The site on this target asks a binder to solve two problems at once. Greasy side chains offer a place to bury hydrophobic surface, but acidic and basic residues are scattered among them, so a side chain that suits one spot may be unwelcome a few ångströms away. A binder has to fill the greasy parts while placing charge and polarity where they find partners.

The target was a gamma-glutamylcyclotransferase family protein from the sponge Amphimedon queenslandica. The binder was a nanobody, a single antibody domain that reached the site mainly through its second and third binding loops, CDR2 and CDR3. No binding was measured here: the structures and every effect described are predictions.

Target sequence: MASRIFVYGTLKRGEWNHHLMTNKDNGYAALISEGRLVRPYPVVIMAVEGKKYGYSPRLLPEMPPDKPENIVNGELYEVDSNMLAVLDELETHPIRYKRLQTQCILTGTPSDKFPELAKGSTVDCEVYFYNQVKPEHYLLPFISNFKSADVAD

Starting nanobody: QVQLVESGGGLVQAGGSLRLSCAASGSSLSSYIVGWYRQAPGKQREVVATSFSEDDSIYADSVKGRFTISRDNDKNTVDLQMNNLKPEDTADYYCRASGVGRGGRWIGYWGQGTQVTVSS

Computed backbone of the complex, before any changes:
Amino acid sequence: MASRIFVYGTLKRGEWNHHLMTNKDNGYAALISEGRLVRPYPVVIMAVEGKKYGYSPRLLPEMPPDKPENIVNGELYEVDSNMLAVLDELETHPIRYKRLQTQCILTGTPSDKFPELAKGSTVDCEVYFYNQVKPEHYLLPFISNFKSADVAD
Amino acid sequence: QVQLVESGGGLVQAGGSLRLSCAASGSSLSSYIVGWYRQAPGKQREVVATSFSEDDSIYADSVKGRFTISRDNDKNTVDLQMNNLKPEDTADYYCRASGVGRGGRWIGYWGQGTQVTVSS
Repeated sequence: MASRIFVYGTLKRGEWNHHLMTNKDNGYAALISEGRLVRPYPVVIMAVEGKKYGYSPRLLPEMPPDKPENIVNGELYEVDSNMLAVLDELETHPIRYKRLQTQCILTGTPSDKFPELAKGSTVDCEVYFYNQVKPEHYLLPFISNFKSADVAD
Repeated sequence: QVQLVESGGGLVQAGGSLRLSCAASGSSLSSYIVGWYRQAPGKQREVVATSFSEDDSIYADSVKGRFTISRDNDKNTVDLQMNNLKPEDTADYYCRASGVGRGGRWIGYWGQGTQVTVSS
């Protein structure tokens, strides 16, 4: 059974955890296209707890009404059940992150493997929302595009 | 490569406490995410608490405030202190160590489990 997962952080191409998506021993994953979430949400950079250095982007489940809407850019993948189980464990679903239904709009030309899709298509998908949210997290700067290089130092 | 052995389960009255221990051999737990899971009869296995490091732990809402996971890298153990136990905590409890192995493969090891029964 295949699932469509929108990734906005370290699982994207060129980012720290992307290698998990490409390793066939973990399961199947195919890039559909770049995209953005239909609905706005904050994405904040948080230090990974217990590490001397290390940062991860965390998608927060509410957009504060008194702040500008934040566009969330990322990548849409089709994954099999084996890969989904790996991702769920990495994200400690449902405790640390909760995987929920949402929609994205494709902003790139989709892979030829998905001939039913086009740039501009709205696609049903799932995304990992941070599930350990505290009010102070909304005070952090909101970002639209995570890059590991921006937090490496 | 890693072997995990749980201990500390048993029968306890509601309101009581138990401490579960997960001892590892074959490799250090310091490089693994270690979680406690439980499975009640007729239900799916669920994560209860996860330790990412000595200072980084998270808990399911159903146990938050009552259970504490603690990691001892020197003893190569991860313990689950369970306080104010309720009949709905009755389950087989399992330790799991997981992480990224050689070549980027996701790896995981399970223990054999320990039974916890909370009587009303």

Both chains are numbered sequentially. In the starting model, CDR3 lay against target Leu20, Asn23, Asp25, Asn26, Val86, Glu89 and Leu90. CDR2 covered Thr92, Ile95, Arg96 and Gln132 and came close to Glu49. Each mutant below was compared with the incumbent, the best design so far.

## Mutant 1: p.Trp106Tyr

This edit in CDR3 came out behind in the prediction, and the incumbent stayed. Binder Trp106 had packed on target Val86, Glu89 and Leu90, with a hydrogen bond to Glu89 and a backbone one to Asn26. The model could not place Tyr106 reliably, so its contacts are unknown. Tyrosine is aromatic but smaller, and probably filled the greasy pocket less well.

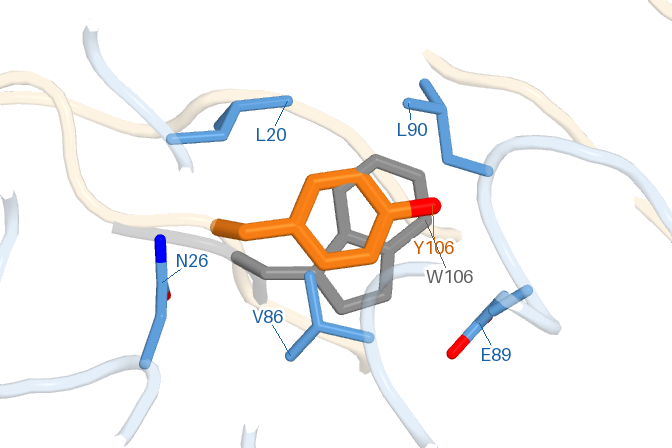
p.Trp106Tyr in gray (old) and orange (new), with target Leu20, Asn26, Val86, Glu89 and Leu90 in blue. Each close-up shows one of several predicted models, with close polar atoms joined by dashes; the text follows the consensus of the predictions, so the two can differ.

## Mutant 2: p.Arg105Tyr

Replacing the neighboring CDR3 arginine was predicted to be harmful, so the incumbent was kept. Binder Arg105 had rested against target Asp25, an acidic residue. No trustworthy position emerged for Tyr105. The likely reason for the drop is charge: tyrosine is neutral and cannot offer Asp25 the positive partner that arginine did.

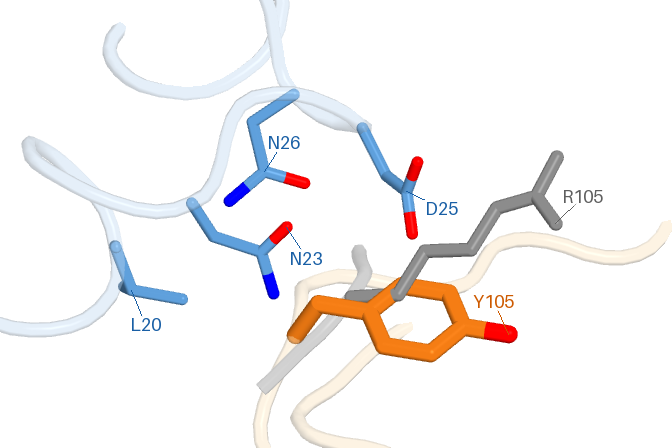
p.Arg105Tyr beside target Leu20, Asn23, Asp25 and Asn26.

## Mutant 3: p.Asp56Leu/Trp106Phe

This pair, one edit in CDR2 and one in CDR3, was predicted to diminish binding and was not carried forward. Binder Asp56 had formed a salt bridge with target Arg96 while sitting uncomfortably near Glu49, a like charge. Trp106 had held the contacts described above. Neither new side chain was placed with confidence. Leucine gives up the charge and phenylalanine is smaller than tryptophan, but the pair cannot show which edit did the damage.

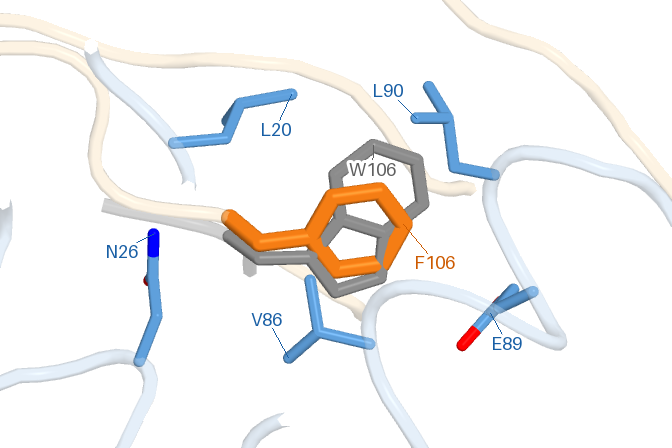
The p.Trp106Phe edit of this pair, with target Leu20, Asn26, Val86, Glu89 and Leu90.

## Mutant 4: p.Arg96Lys

At the start of CDR3, this edit came out behind in the prediction, leaving the incumbent in place. Binder Arg96 had packed on target Glu89 and paired with it in a salt bridge. Lysine keeps the positive charge, yet its placement was uncertain. Charge alone was therefore apparently not enough; arginine's larger head group may have covered Glu89 better.

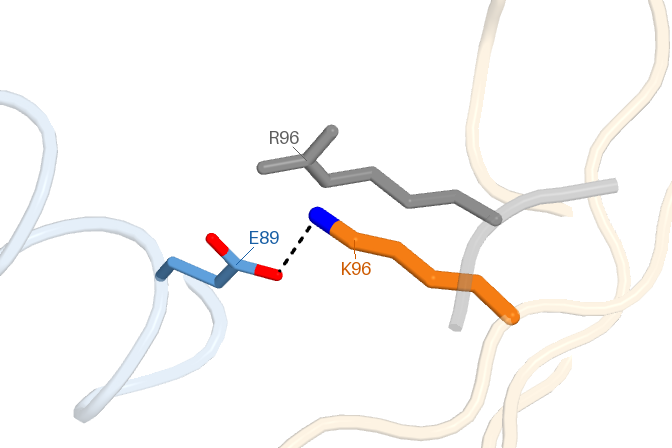
p.Arg96Lys facing target Glu89.

## Mutant 5: p.Gly104Asp

An aspartate at this CDR3 glycine was predicted to be harmful, and the incumbent stood. Binder Gly104 had made only slight contact with target His19, Leu20, Asn23 and Asn26. The model gave no dependable view of Asp104. Glycine has no side chain, so the simplest inference is that there was little room for one in this close-fitting stretch.

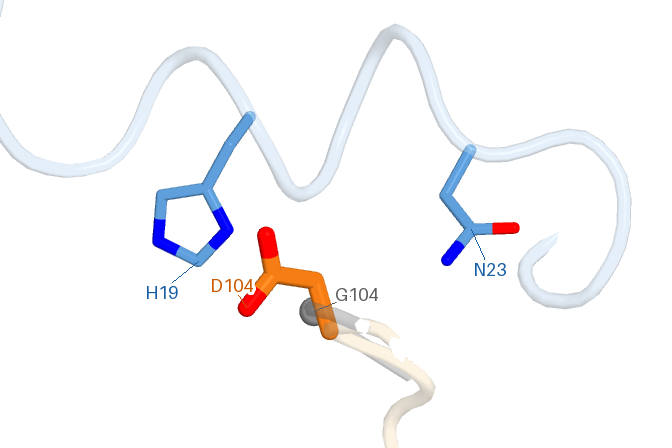
p.Gly104Asp near target His19 and Asn23.

## Mutant 6: p.Ser98Ile

This CDR3 edit was predicted to be harmless: the mutant ranked about level with the incumbent, which was retained. Binder Ser98 had hydrogen-bonded to target Glu89, whereas Ile98 packed against the same residue. Elsewhere, binder Arg105 gained a salt bridge with target Asp25. Losing a polar contact and gaining others may have roughly balanced out.

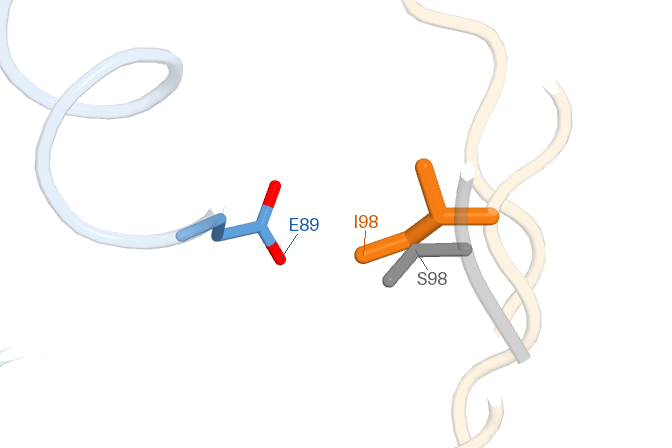
p.Ser98Ile against target Glu89.

## Mutant 7: p.Arg96Phe/Gly104Arg

Together, these two CDR3 edits were predicted to diminish binding, and neither was kept. The first removed the positive charge that had paired with target Glu89. The second put a long, charged side chain where glycine had lain lightly against His19, Leu20, Asn23 and Asn26 of the target. Both new residues lacked a reliable placement. Either change could plausibly have hurt, and the pair does not separate them.

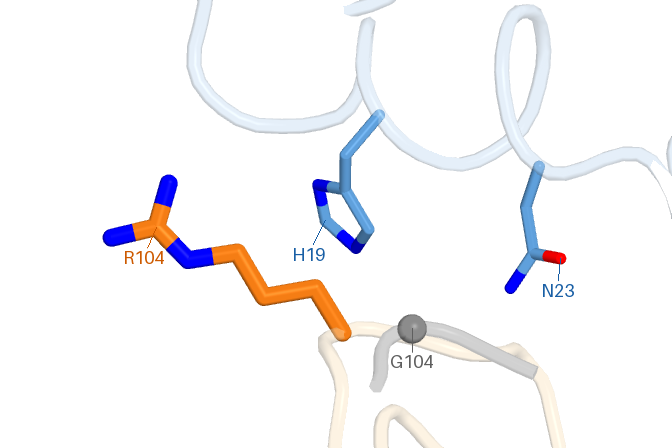
The p.Gly104Arg edit of this pair, with target His19 and Asn23.

## Mutant 8: p.Asp56Asn

This CDR2 edit came out ahead in the prediction and became part of the new incumbent. It cost the binder its salt bridge between Asp56 and target Arg96, and Asn56 kept only a light touch on Glu49. Binder Ala60 gained packing on target Ile95. Asparagine is similar in size but neutral, so relief from the like charge of Glu49 probably outweighed the lost salt bridge.

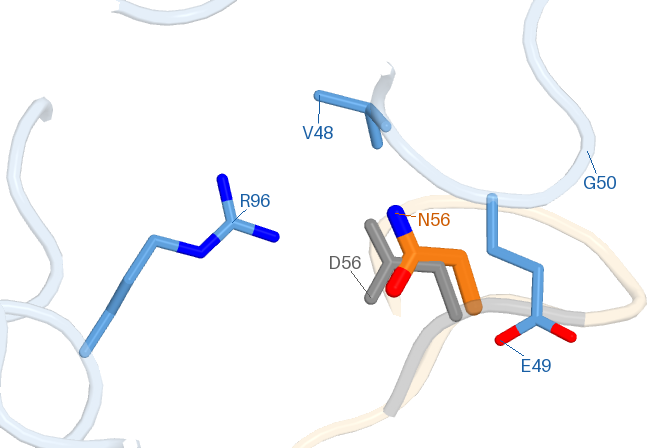
p.Asp56Asn among target Val48, Glu49, Gly50 and Arg96.

## Mutant 9: p.Gly104His

With Asn56 in place, histidine at position 104 was predicted to be harmful, and the incumbent was unchanged. This time the model showed the new residue clearly: His104 packed on and hydrogen-bonded to target His19, and its backbone hydrogen-bonded to Asn26. These added contacts do not explain the worse ranking. A cost of fitting any side chain here remains a reasonable guess.

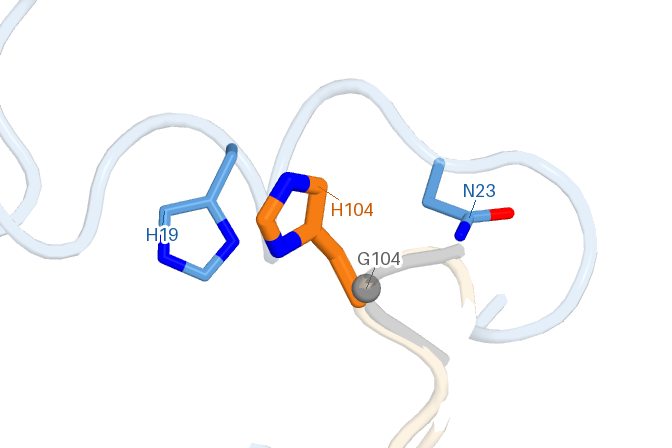
p.Gly104His with target His19 and Asn23.

## Mutant 10: p.Ile58Thr

Threonine near the end of CDR2 came out far behind in the prediction, so the incumbent held. Binder Ile58 had packed on target Ile95, Arg96 and Gln132. Thr58 could not be placed with confidence. Its polar hydroxyl probably made it a poor substitute for a purely greasy side chain beside Ile95.

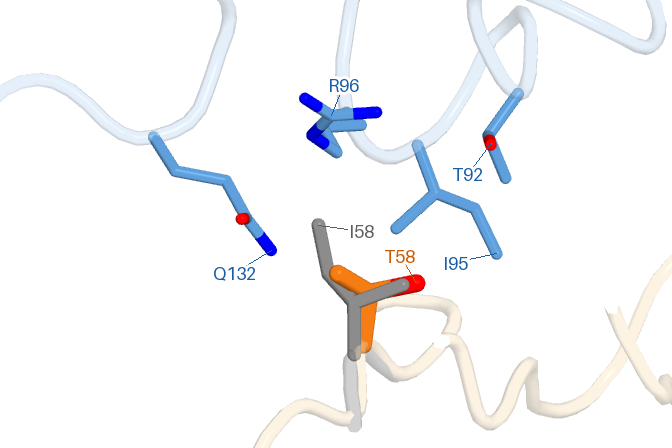
p.Ile58Thr with target Thr92, Ile95, Arg96 and Gln132.

## Mutant 11: p.Phe52Ser

Trading this CDR2 aromatic for a small polar residue was predicted to boost binding, and Ser52 was carried forward. Binder Phe52 had packed on target Thr92 and Arg96; Ser52 only grazed Arg96. The whole pose shifted, and Ala60 lost its packing on Ile95. The listed contacts shrank, so they do not account for the gain. Perhaps the smaller residue let the binder settle differently.

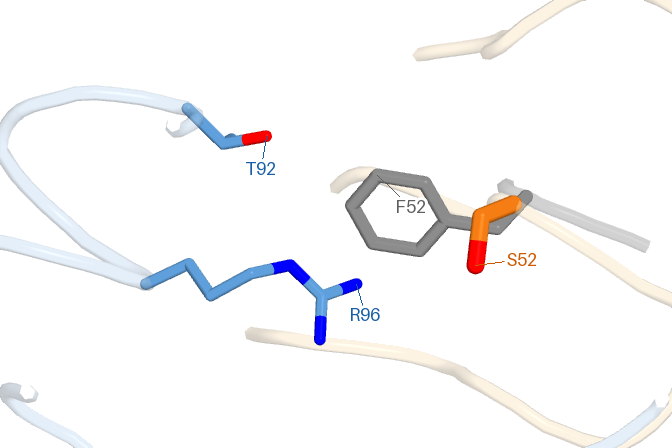
p.Phe52Ser near target Thr92 and Arg96.

## Mutant 12: p.Ser52Leu

Leucine at the same position was predicted to be strongly harmful, and Ser52 remained in the incumbent. Leu52 packed on target Arg96, which the serine had hardly met, and binder Ile58 gained packing on Thr92. More contact thus accompanied a much worse ranking. One possible reason is that a bulky, greasy side chain is a poor match for a charged arginine.

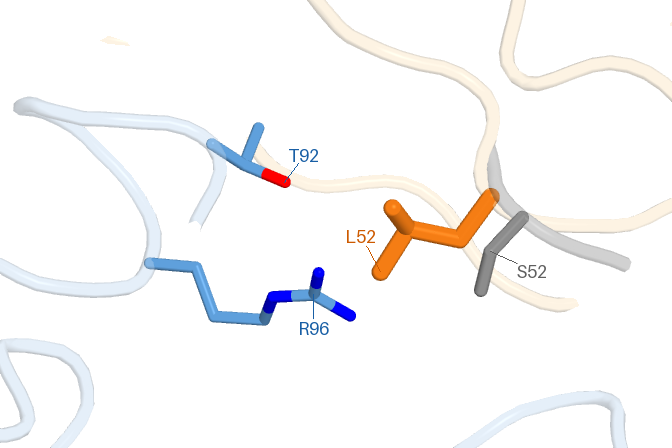
p.Ser52Leu with target Thr92 and Arg96.

## Mutant 13: p.Tyr59Val/Ser98His

This pair, spanning CDR2 and CDR3, came out far behind in the prediction and was dropped. At position 59 the contacts hardly changed: tyrosine and valine alike only brushed target Ile95 and Gln132. His98 still packed on Glu89 but lost serine's hydrogen bond. That loss is a weak explanation, since isoleucine at 98 had lost it too without harm. The contacts leave the size of the drop unexplained, and the edits were not tested apart.

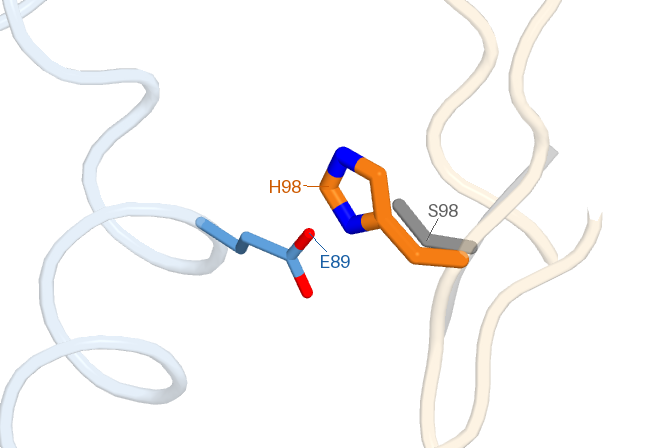
The p.Ser98His edit of this pair, facing target Glu89.

## Mutant 14: p.Ile58Val/Tyr59Asp

These adjacent CDR2 edits were together predicted to be helpful, and both entered the incumbent. Val58 kept the packing on target Ile95 and Gln132 but not that on Arg96, while Asp59, like Tyr59, only skimmed Ile95 and Gln132. Binder Ile33 gained packing on target Leu90. Valine is slightly smaller but still greasy, which probably preserved the essential contact. The share owed to each edit is unknown.

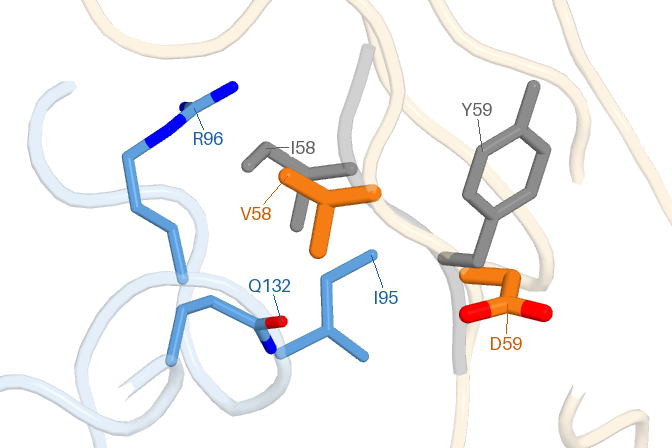
p.Ile58Val/Tyr59Asp with target Ile95, Arg96 and Gln132.

## Mutant 15: p.Asn56Asp

Restoring the original aspartate was predicted to boost binding, and Asp56 went forward. Asn56 had hydrogen-bonded to target Glu49; with Asp56, the residue's backbone instead hydrogen-bonded to Arg96. The loop also rearranged. The backbones of binder Ser52 and Ser53 gained hydrogen bonds to target Lys51 and Lys52, and Glu54 moved onto Lys52, giving up Val48 and its salt bridge with Arg58. Binder Ile33 lost Leu90. Because the opposite edit had helped earlier, the benefit probably depended on this altered surrounding loop, not on charge alone.

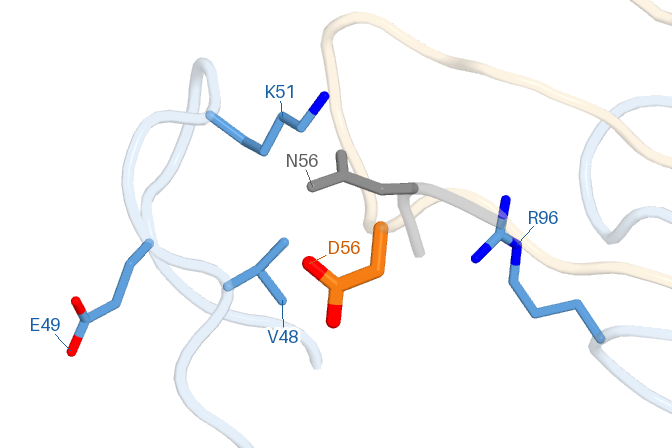
p.Asn56Asp among target Val48, Glu49, Lys51 and Arg96.

## Mutant 16: p.Ser53Glu

A glutamate in the middle of CDR2 ranked about even with serine and was predicted to be harmless; the incumbent was not replaced. The backbone hydrogen bond between binder residue 53 and target Lys52 survived intact. Since that contact does not involve the side chain, changing the side chain probably mattered little.

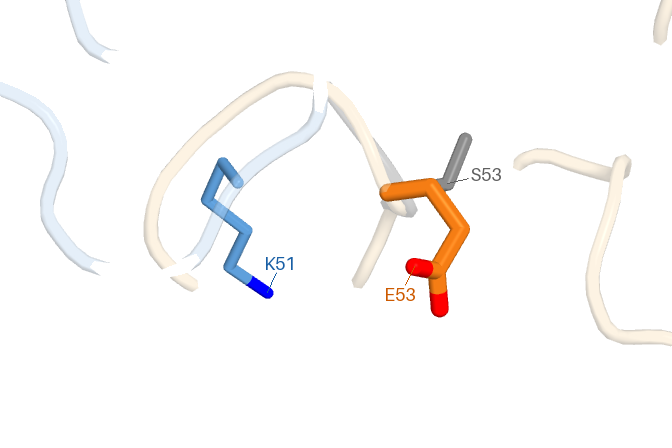
p.Ser53Glu near target Lys51.

## Mutant 17: p.Asp56Ile

Isoleucine at position 56 was predicted to diminish binding by a wide margin, and Asp56 stayed. Ile56 held no steady contact with the target, and the backbone hydrogen bonds from Ser52 to Lys51 and from Ser53 to Lys52 disappeared. Glu54 returned from Lys52 to Val48, and Ile33 packed on Leu90 and Thr92. The greasy gains did not compensate. Isoleucine, neutral and nonpolar, was probably ill-suited to a spot lined by charged residues.

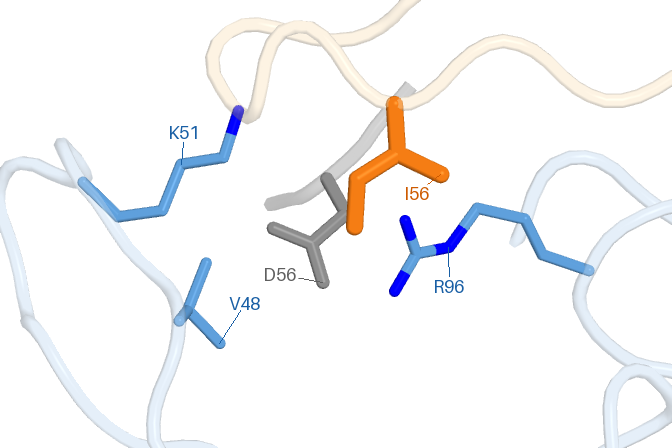
p.Asp56Ile with target Val48, Lys51 and Arg96.

## The best design

The best design was the incumbent from mutant 15, predicted to bind far better than the start. It differed by three net edits, p.Phe52Ser/Ile58Val/Tyr59Asp, with position 56 back to its original aspartate. Its model also showed binder Asp55 in salt bridges with target Arg58 and Arg96.

Best nanobody: QVQLVESGGGLVQAGGSLRLSCAASGSSLSSYIVGWYRQAPGKQREVVATSSSEDDSVDADSVKGRFTISRDNDKNTVDLQMNNLKPEDTADYYCRASGVGRGGRWIGYWGQGTQVTVSS

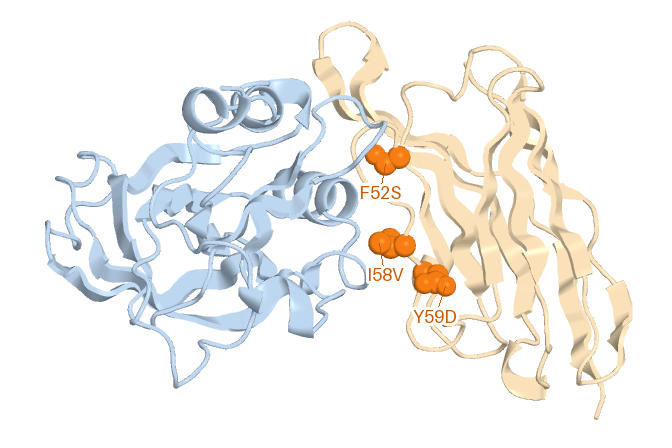
The whole complex, with the target in pale blue, the nanobody in pale orange and the side chains that differ from the start as orange spheres.

## What this target wants from a binder

In CDR3, the predictions favored a large aromatic at 106, where tryptophan filled the greasy area around target Val86 and Leu90 and also met Glu89. Tyrosine fell behind; phenylalanine was tried only alongside another edit. They favored arginine at 96, facing Glu89, over lysine, and arginine at 105, facing Asp25, over tyrosine. Glycine was preferred at 104: aspartate and histidine each fell behind, as did arginine within a pair. Position 98 was more forgiving, accepting serine or isoleucine, with histidine unresolved.

In CDR2, a small polar residue was favored at 52, since phenylalanine and leucine both ranked lower than serine. Position 58 called for a greasy side chain against target Ile95; valine served within a successful pair, while threonine was strongly disfavored. The value of Asp59 was never isolated. Position 56 favored a polar residue, with the choice between aspartate and asparagine depending on the surrounding loop, and isoleucine was a poor fit. Position 53 tolerated change, as its contact ran through the backbone. Acidic Glu54 and Asp55 suited the basic patch of Lys52, Arg58 and Arg96 on paper, though neither was tested by an edit.

The broader lesson is to avoid greasy bulk beside this target's charged residues, and to avoid judging an edit by contact count alone. Several mutants gained contacts and were still predicted to be worse.